# Reading the interface between a minibinder and GloC

The target is GloC, a bacterial hydroxyacylglutathione hydrolase. The site is built mostly from loops, with a pocket of histidines and aspartates bordered by nonpolar side chains and a short stretch of helix.

Target sequence: MFLKTMVVGPIGTNCYLVGCQETKEGAVIDPGAEGERILAAAREAGLKIRYIINTHGHIDHIGANGAIKNATGAAILIHRDDAPFLTEPGRNLSVLMGTRVSSPGADRLLQEGDTITVGRTITLTVIHTPGHTPGGICLQGEGLIFTGDTLFAGSIGRTDFPGGSFNQLLNSIKEKLFVLDDELEIYPGHGPASTIGAERADNPFFT

Starting minibinder, 77 residues: DMYAMFMAQVMKFRIRLFRIVKMSKYKREAREGLDDLQEDVEEMLDALEGQEEYKDIAEKLKEIIKAIKDHKERLAQ

The predicted pose of the binder on its target:
């Protein structure tokens, strides 16, 4: 699997490029900003971007959805409970940036247990982990999980936005993520990578 | 020029606000950051108040103060 991390935007969102090395079909996870830079990286890797996958609908994760879709024709995928965030600037925190940014609407609505196949070799499984947003998800692949703003190295997502819940987020992490293999690598929406085992053992929100 | 400099400062305040509300680890840190930010934004607003050529910048500063206060109310819940 091709995997590239790009830190984009003013608060440092991790945008992930994933690609099947056999077919060169790819997906972009959380293209929060800097669409031209993301597209250049995809071209350099020889990827044909088929999907834009949003872990949740906040502006810092969706801000380049339009640019990438316009350039590649890629389908926008998001959990059904966050789909309104794409097209409603009052919900996606864009107001805090002094803007009314919207994305194109979702082409596919995701739910718990759905799979996204990228090329021949990549399968991402949707895990619904609400609490940061109502439709926050993680994407589990082979040996790794993209956790968006659910679980960070040493922290968790904020829950004091509209639609957030601290207890819901803690339950999502305990019930759905901490039951996974210790070696599973975490690729979060912000900050450095970690593992499920390290966060179960040492994350201060659970210890 | 002065207008461009003030607009850059408005954007810096917006980025700082977004970082506090999105990335602060604990509620106390977020509240302290919002208090500090509000003080800085209000100081700049006071300096520009009444100057016709910066009226739109003053309105943007007022929008930032409102967003700070709204989030402080959410932290108190």
């Amino acid at each position: 699997m091709f995997l590239k991390t790009m830190v984009v935007g003013p608060i440092g969102t991790n945008c992930y490029l994933v690609g099947c090395q056999e077919t060169k079909e790819g997906a972009v996870i959380d293209p929060g900003a800097e669409g031209e830079r993301i597209l250049a990286a995809a071209r350099e890797a020889g990827l044909k971007i088929r999907y834009i996958i949003n872990t949740h609908g906040h502006i810092d994760h969706i801000g380049a959805n339009g640019a990438i879709k316009n350039a590649t024709g890629a389908a926008i995928l998001i959990h059904r409970d966050d789909a309104p965030f794409l097209t409603e600037p009052g919900r996606n925190l864009s107001v805090l940036m002094g803007t009314r940014v919207s994305s194109p609407g979702a082409d596919r609505l995701l739910q718990e247990g759905d799979t996204i196949t990228v090329g021949r070799t990549i399968t991402l499984t949707v895990i619904h982990t609400p609490g940061h947003t109502p439709g926050g998800i993680c994407l589990q692949g082979e040996g790794l999980i993209f956790t968006g703003d659910t679980l960070f190295a040493g922290s968790i997502g904020r829950t004091d936005f509209p639609g957030g819940s601290f207890n819901q987020l803690l339950n999502s992490i305990k019930e759905k993520l901490f039951v996974l293999d210790d070696e599973l690598e975490i690729y979060p929406g912000h900050g450095p990578a970690s593992t499920i085992g390290a966060e179960r053992a040492d994350n201060p929100f659970f210890t | 020029d002065m207008y461009a400099m003030f607009m850059a400062q408005v954007m810096k305040f917006r980025i700082r606000l977004f970082r506090i509300v999105k990335m602060s680890k604990y509620k106390r840190e977020a509240r302290e950051g919002l208090d500090d930010l509000q003080e800085d934004v209000e100081e700049m607003l006071d300096a520009l108040e009444g100057q016709e050529e910066y009226k739109d910048i003053a309105e943007k500063l007022k929008e930032i103060i409102k967003a700070i206060k709204d989030h402080k109310e959410r932290l108190a819940q």

All structures here are computed, and each outcome comes from comparing predicted interfaces rather than from measurement.

In the starting model, the binder's first helix places Lys22 in the pocket, where it forms salt bridges with target Asp60 and Asp149. The binder loop that follows lies against target Arg158 and Phe205, and the third helix meets target Asp160, Phe161 and Pro162. Each mutant is made from the current lead, the best design so far, and compared with it.

## K27A

Binder Lys27, in the second helix, grazes target Arg158. Is predicted binding worse or better with K27A?

Far worse. The mutant cannot be placed on the target with confidence. Removing a positive charge near an arginine might seem helpful, and the faint original contact does not explain the loss. The starting design remains the current lead.

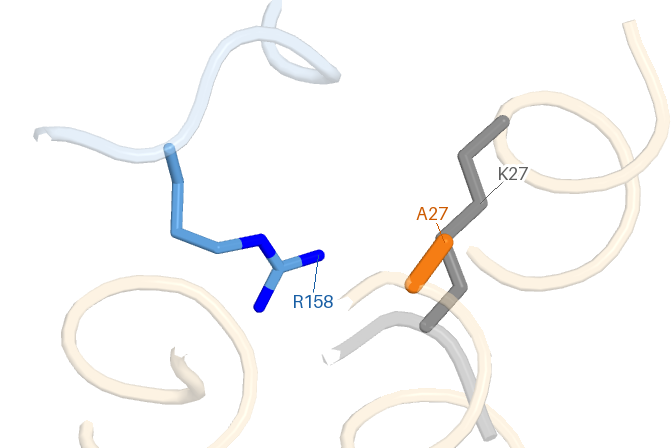
K27A beside target Arg158, with the old side chain in gray, the new one in orange and the target in blue. In every panel, a dashed line is a polar contact in that particular model; the description keeps to bonds found in a majority of the models.

## A67H

Binder Ala67, in the third helix, only just reaches target Leu96. What does A67H do to the modelled interaction?

It tightens the predicted interaction greatly. His67 rests against Leu96, and binder Lys22 gains a hydrogen bond to target His61. The larger side chain probably fills space that alanine leaves empty at the edge of the site. A67H is carried forward.

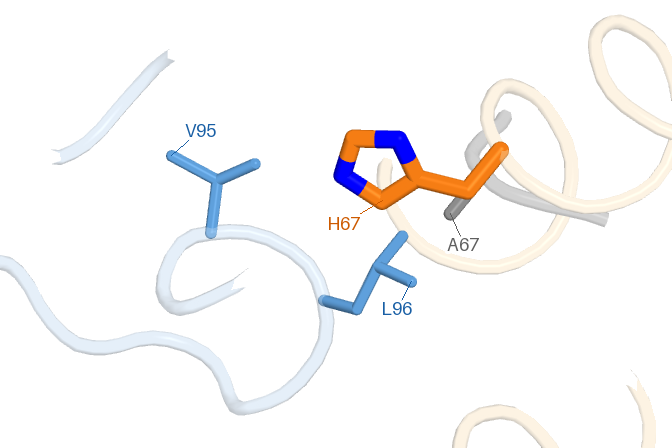
A67H with target Val95 and Leu96.

## S24E

Binder Ser24, in the loop after the first helix, hydrogen-bonds through its backbone to target Arg158. Is S24E a gain, a loss or neutral for predicted binding?

A large loss. No reliable bound arrangement emerges, although glutamate could in principle pair with the arginine. The turn may need a small residue to hold its backbone close to the target. Ser24 stays.

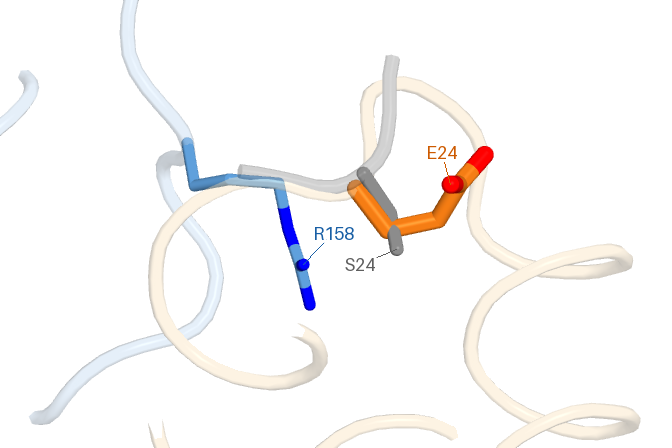
S24E near target Arg158.

## A30L

Binder Ala30, in the second helix, makes marginal contact with target Arg158. Is the A30L mutant expected to bind less well than the current lead?

Yes, much weaker binding is predicted, and the binder's position becomes uncertain. Leucine may be too bulky here, crowding either the target loop or the binder's own helices. The edit is dropped.

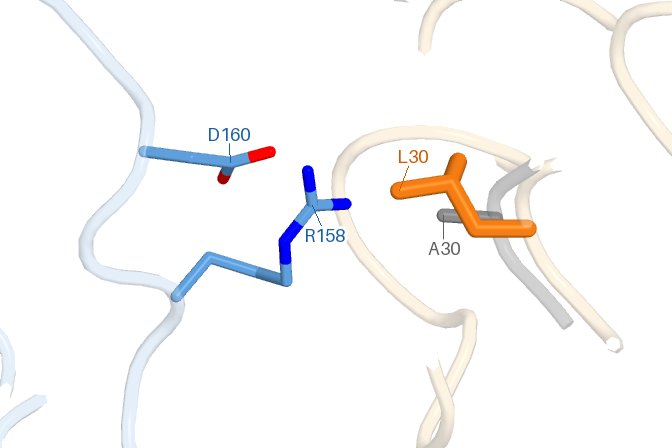
A30L with target Arg158 and Asp160.

## R74L

Binder Arg74, in the third helix, hydrogen-bonds to the backbone of target Asp160 and Phe161 and lies against Phe161 and Pro162. Is computed binding worse or better with R74L?

Much worse. Leu74 merely brushes Asp160, and binder Lys22 loses its bond to target His61. Arginine likely suits this loop because it combines reach with hydrogen-bond donors for backbone carbonyls, whereas leucine's shorter side chain has no donor. Arg74 is retained.

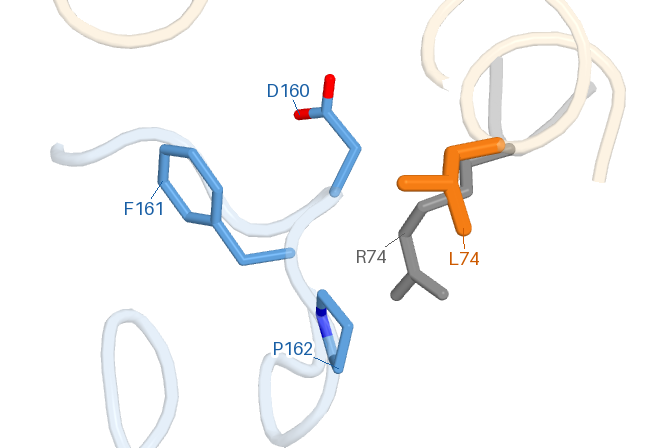
R74L with target Asp160, Phe161 and Pro162.

## H67M

Binder His67 sits against target Leu96 in the current lead. What does H67M do to the predicted interaction?

It loosens it considerably in the model. Yet Met67 contacts target Val95 and Leu96, and binder Leu17 now meets Leu96 too, so the contacts do not account for the drop. Since histidine outperforms both alanine and methionine, its rigid, polar ring may matter more than bulk alone. His67 stays.

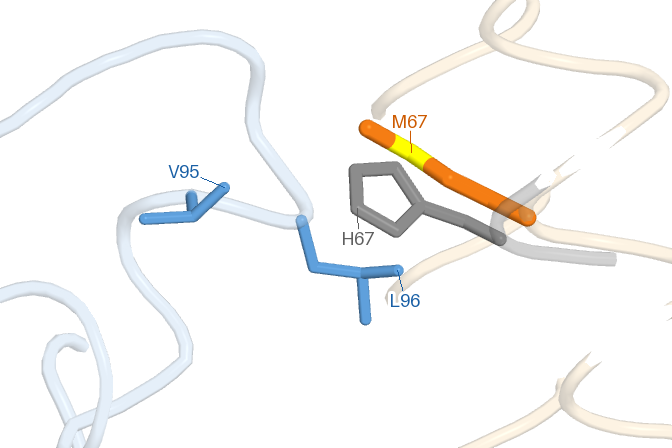
H67M beside target Val95 and Leu96.

## M11F

Binder Met11, in the first helix, lightly touches target Met97. Does M11F count as a gain, a loss or neutral for modelled binding?

Neutral. Phe11 touches Met97 just as lightly. Binder Ile15 picks up contact with Met97, while binder Arg74 loses its hydrogen bond to the backbone of target Phe161. Position 11 seems too peripheral for this nonpolar swap to matter, and the current lead keeps methionine.

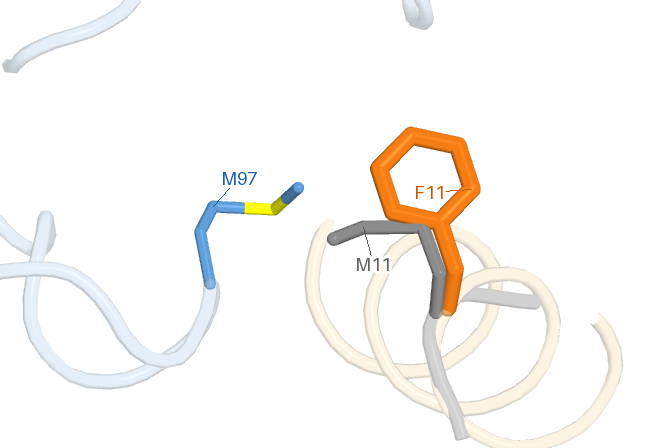
M11F near target Met97.

## F18L

Binder Phe18, in the first helix, nestles among target Ile11, Ile59, Asp60, Leu93, Leu96 and Met97. Would one expect the F18L mutant to bind less well than the current lead?

No, better binding is expected. Leu18 keeps Ile11, Ile59, Leu93 and Met97, while binder Leu17 takes over Leu96 and binder Lys22 settles against Asp60 and Leu93. Lys22 gives up its hydrogen bond to target His61 and its packing against His132, and binder Met23 parts from Ile11.

The smaller side chain plausibly lets the helix seat more comfortably while still covering the nonpolar patch. The bond to His61 also appears dispensable. F18L is carried forward.

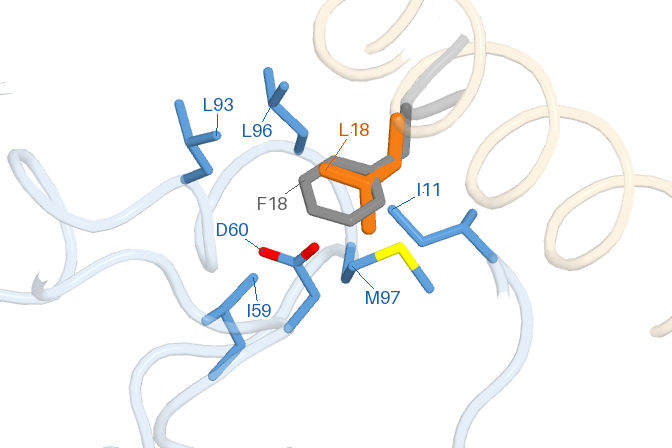
F18L among target Ile11, Ile59, Asp60, Leu93, Leu96 and Met97.

## M23L

Binder Met23, at the end of the first helix, now leans on target His190. Is predicted binding worse or better with M23L?

Better. Leu23 holds His190 and restores the contact with target Ile11. Branched and less flexible than methionine, leucine probably fits more snugly between them. M23L joins A67H and F18L in the current lead.

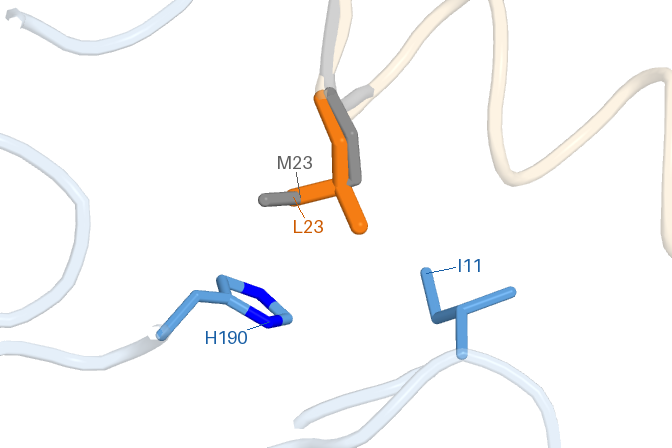
M23L with target Ile11 and His190.

## R14I

Binder Arg14, in the first helix, lies along target Met97 and Gly98. What does R14I do to the computed interaction?

It loosens the predicted interaction sharply. Ile14 keeps Met97 but not Gly98, and binder Leu17 leaves target Leu96, though binder His71 gains a hydrogen bond to target Asp160. A short, branched side chain may be unable to follow this surface as arginine does. Arg14 stays.

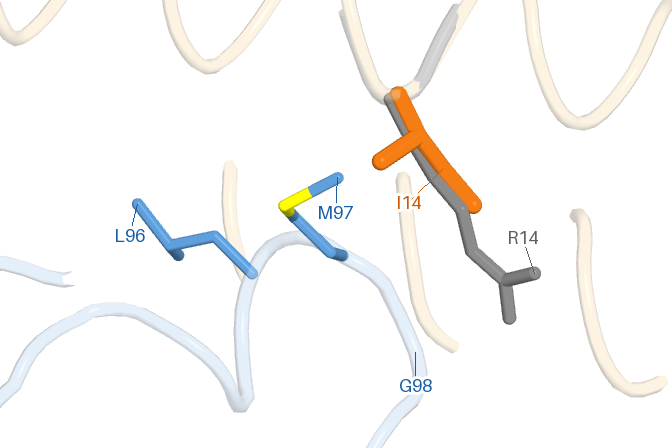
R14I with target Leu96, Met97 and Gly98.

## A8E

Binder Ala8, early in the first helix, has no consistent contact with the target. Is A8E a gain, a loss or neutral for predicted binding?

Neutral. Glu8 finds no lasting partner either, so its charge presumably sits in solvent. The current lead is unchanged.

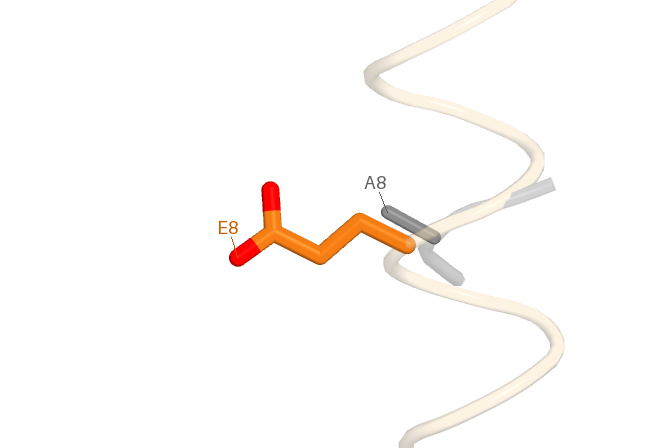
A8E, with no target residue close enough to be drawn.

## K27D

Binder Lys27 still skims target Arg158. Is weaker binding expected from the charge reversal K27D?

No, comparable binding is predicted. Asp27 forms a salt bridge with Arg158 but also lies near the negative charge of target Asp160. Binder His71 gains a hydrogen bond to Asp160, while the backbone of binder Lys25 loses its bond to Arg158. These changes may roughly cancel, and the edit is not kept.

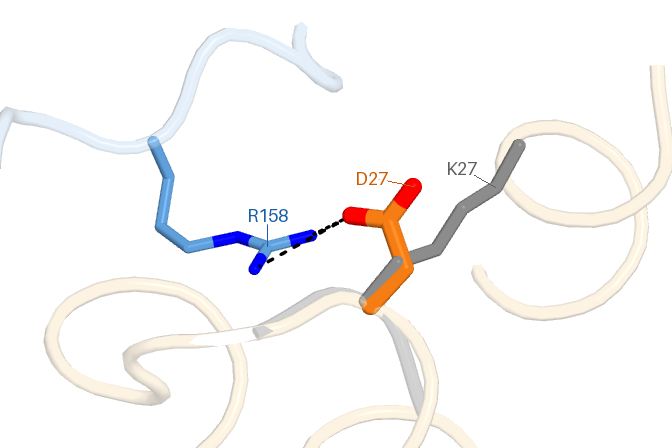
K27D beside target Arg158.

## K27L

K27L replaces the same binder lysine, at the fringe of target Arg158, with a nonpolar side chain. Is modelled binding worse or better?

Far worse, and the prediction settles on no dependable placement. Alanine and leucine both fare badly here, while lysine and aspartate fare alike. This suggests a preference for a charged, water-compatible side chain of either sign.

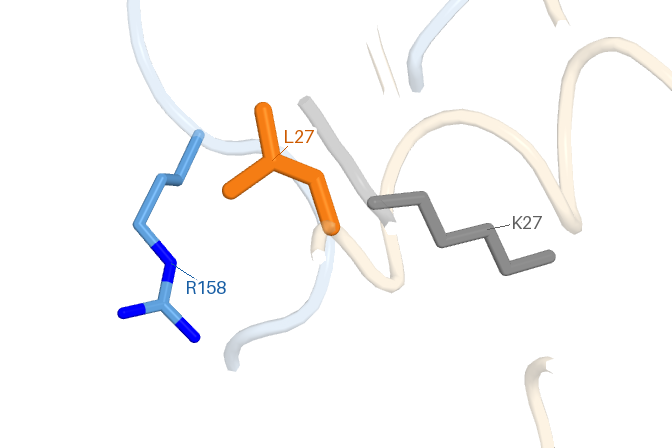
K27L beside target Arg158.

## R14V

Binder Arg14 spans target Met97 and Gly98 in the current lead. What does R14V do to the predicted interaction?

It loosens the modelled interaction greatly. Val14 reaches Met97 but not Gly98, and binder His71 again bonds to target Asp160. Binder Leu17 keeps its contact this time, so the cause shared with R14I more likely lies at position 14 itself. Both replacements lose arginine's reach and charge, and both branch at the beta carbon, which helices tend to disfavor. Arg14 is retained.

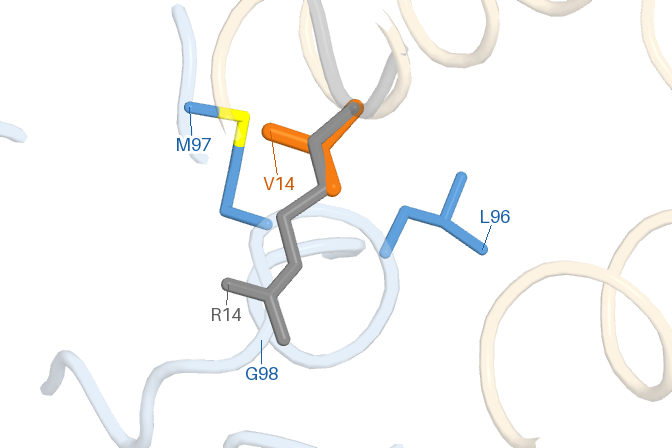
R14V with target Leu96, Met97 and Gly98.

## V21R

Binder Val21, in the first helix, presses against target Phe161. Is V21R a gain, a loss or neutral for computed binding?

A large loss, with no trustworthy model of the bound mutant. A long, charged side chain probably cannot be accommodated in this nonpolar spot next to binder Lys22. Val21 stays.

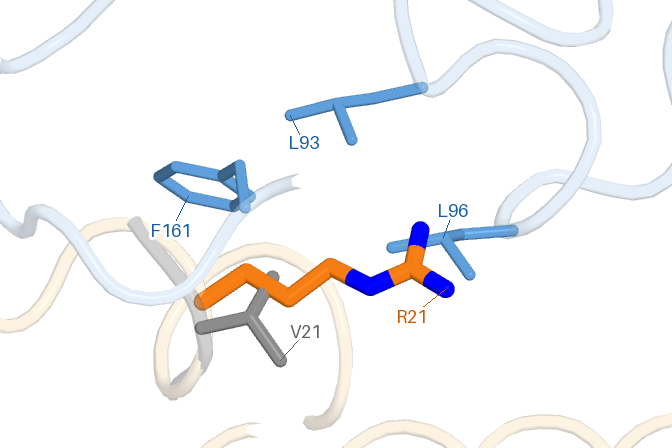
V21R laid onto the earlier design's pose, with target Leu93, Leu96 and Phe161.

## The resulting design

The best design overall carries A67H, F18L and M23L, and is predicted to bind far better than the start.

Final sequence: DMYAMFMAQVMKFRIRLLRIVKLSKYKREAREGLDDLQEDVEEMLDALEGQEEYKDIAEKLKEIIKHIKDHKERLAQ

Its interface is modelled with confidence. Here binder His67 rests on target Val95 and Leu96 and also hydrogen-bonds to the Val95 backbone, which may help explain its advantage over alanine and methionine.

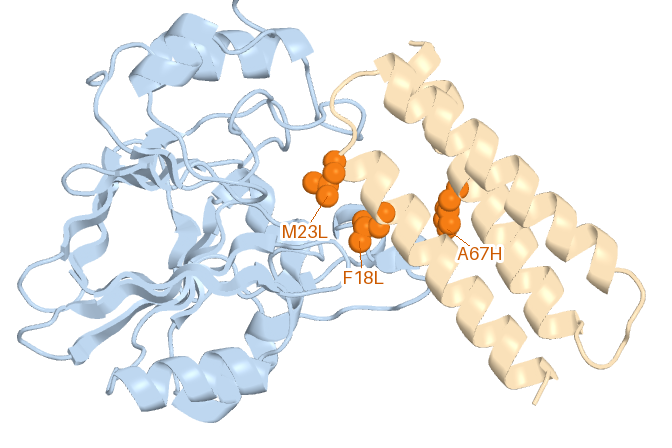
The whole final complex, with the target in pale blue, the binder in pale orange and the side chains that differ from the start as orange spheres.

## What GloC wants from a binder

The predictions favor a helix that sets a lysine into the polar pocket and surrounds it with compact nonpolar side chains. Binder Lys22 pairs with target Asp60 and Asp149 and hydrogen-bonds to His56, His58 and His132, although no mutant tests it directly. Around it, leucine is preferred to phenylalanine at binder position 18 and to methionine at 23, and valine suits position 21 against target Phe161.

At the rim, the models favor polar side chains that also pack: binder Arg14 along target Met97 and Gly98, binder His67 at target Val95 and Leu96, and binder Arg74 on the target loop from Asp160 to Pro162. They disfavor the nonpolar replacements tried at these positions and at binder position 27, which accepts lysine or aspartate. They also argue against arginine at 21, glutamate at 24 and leucine at 30, where the smaller original residues fare much better.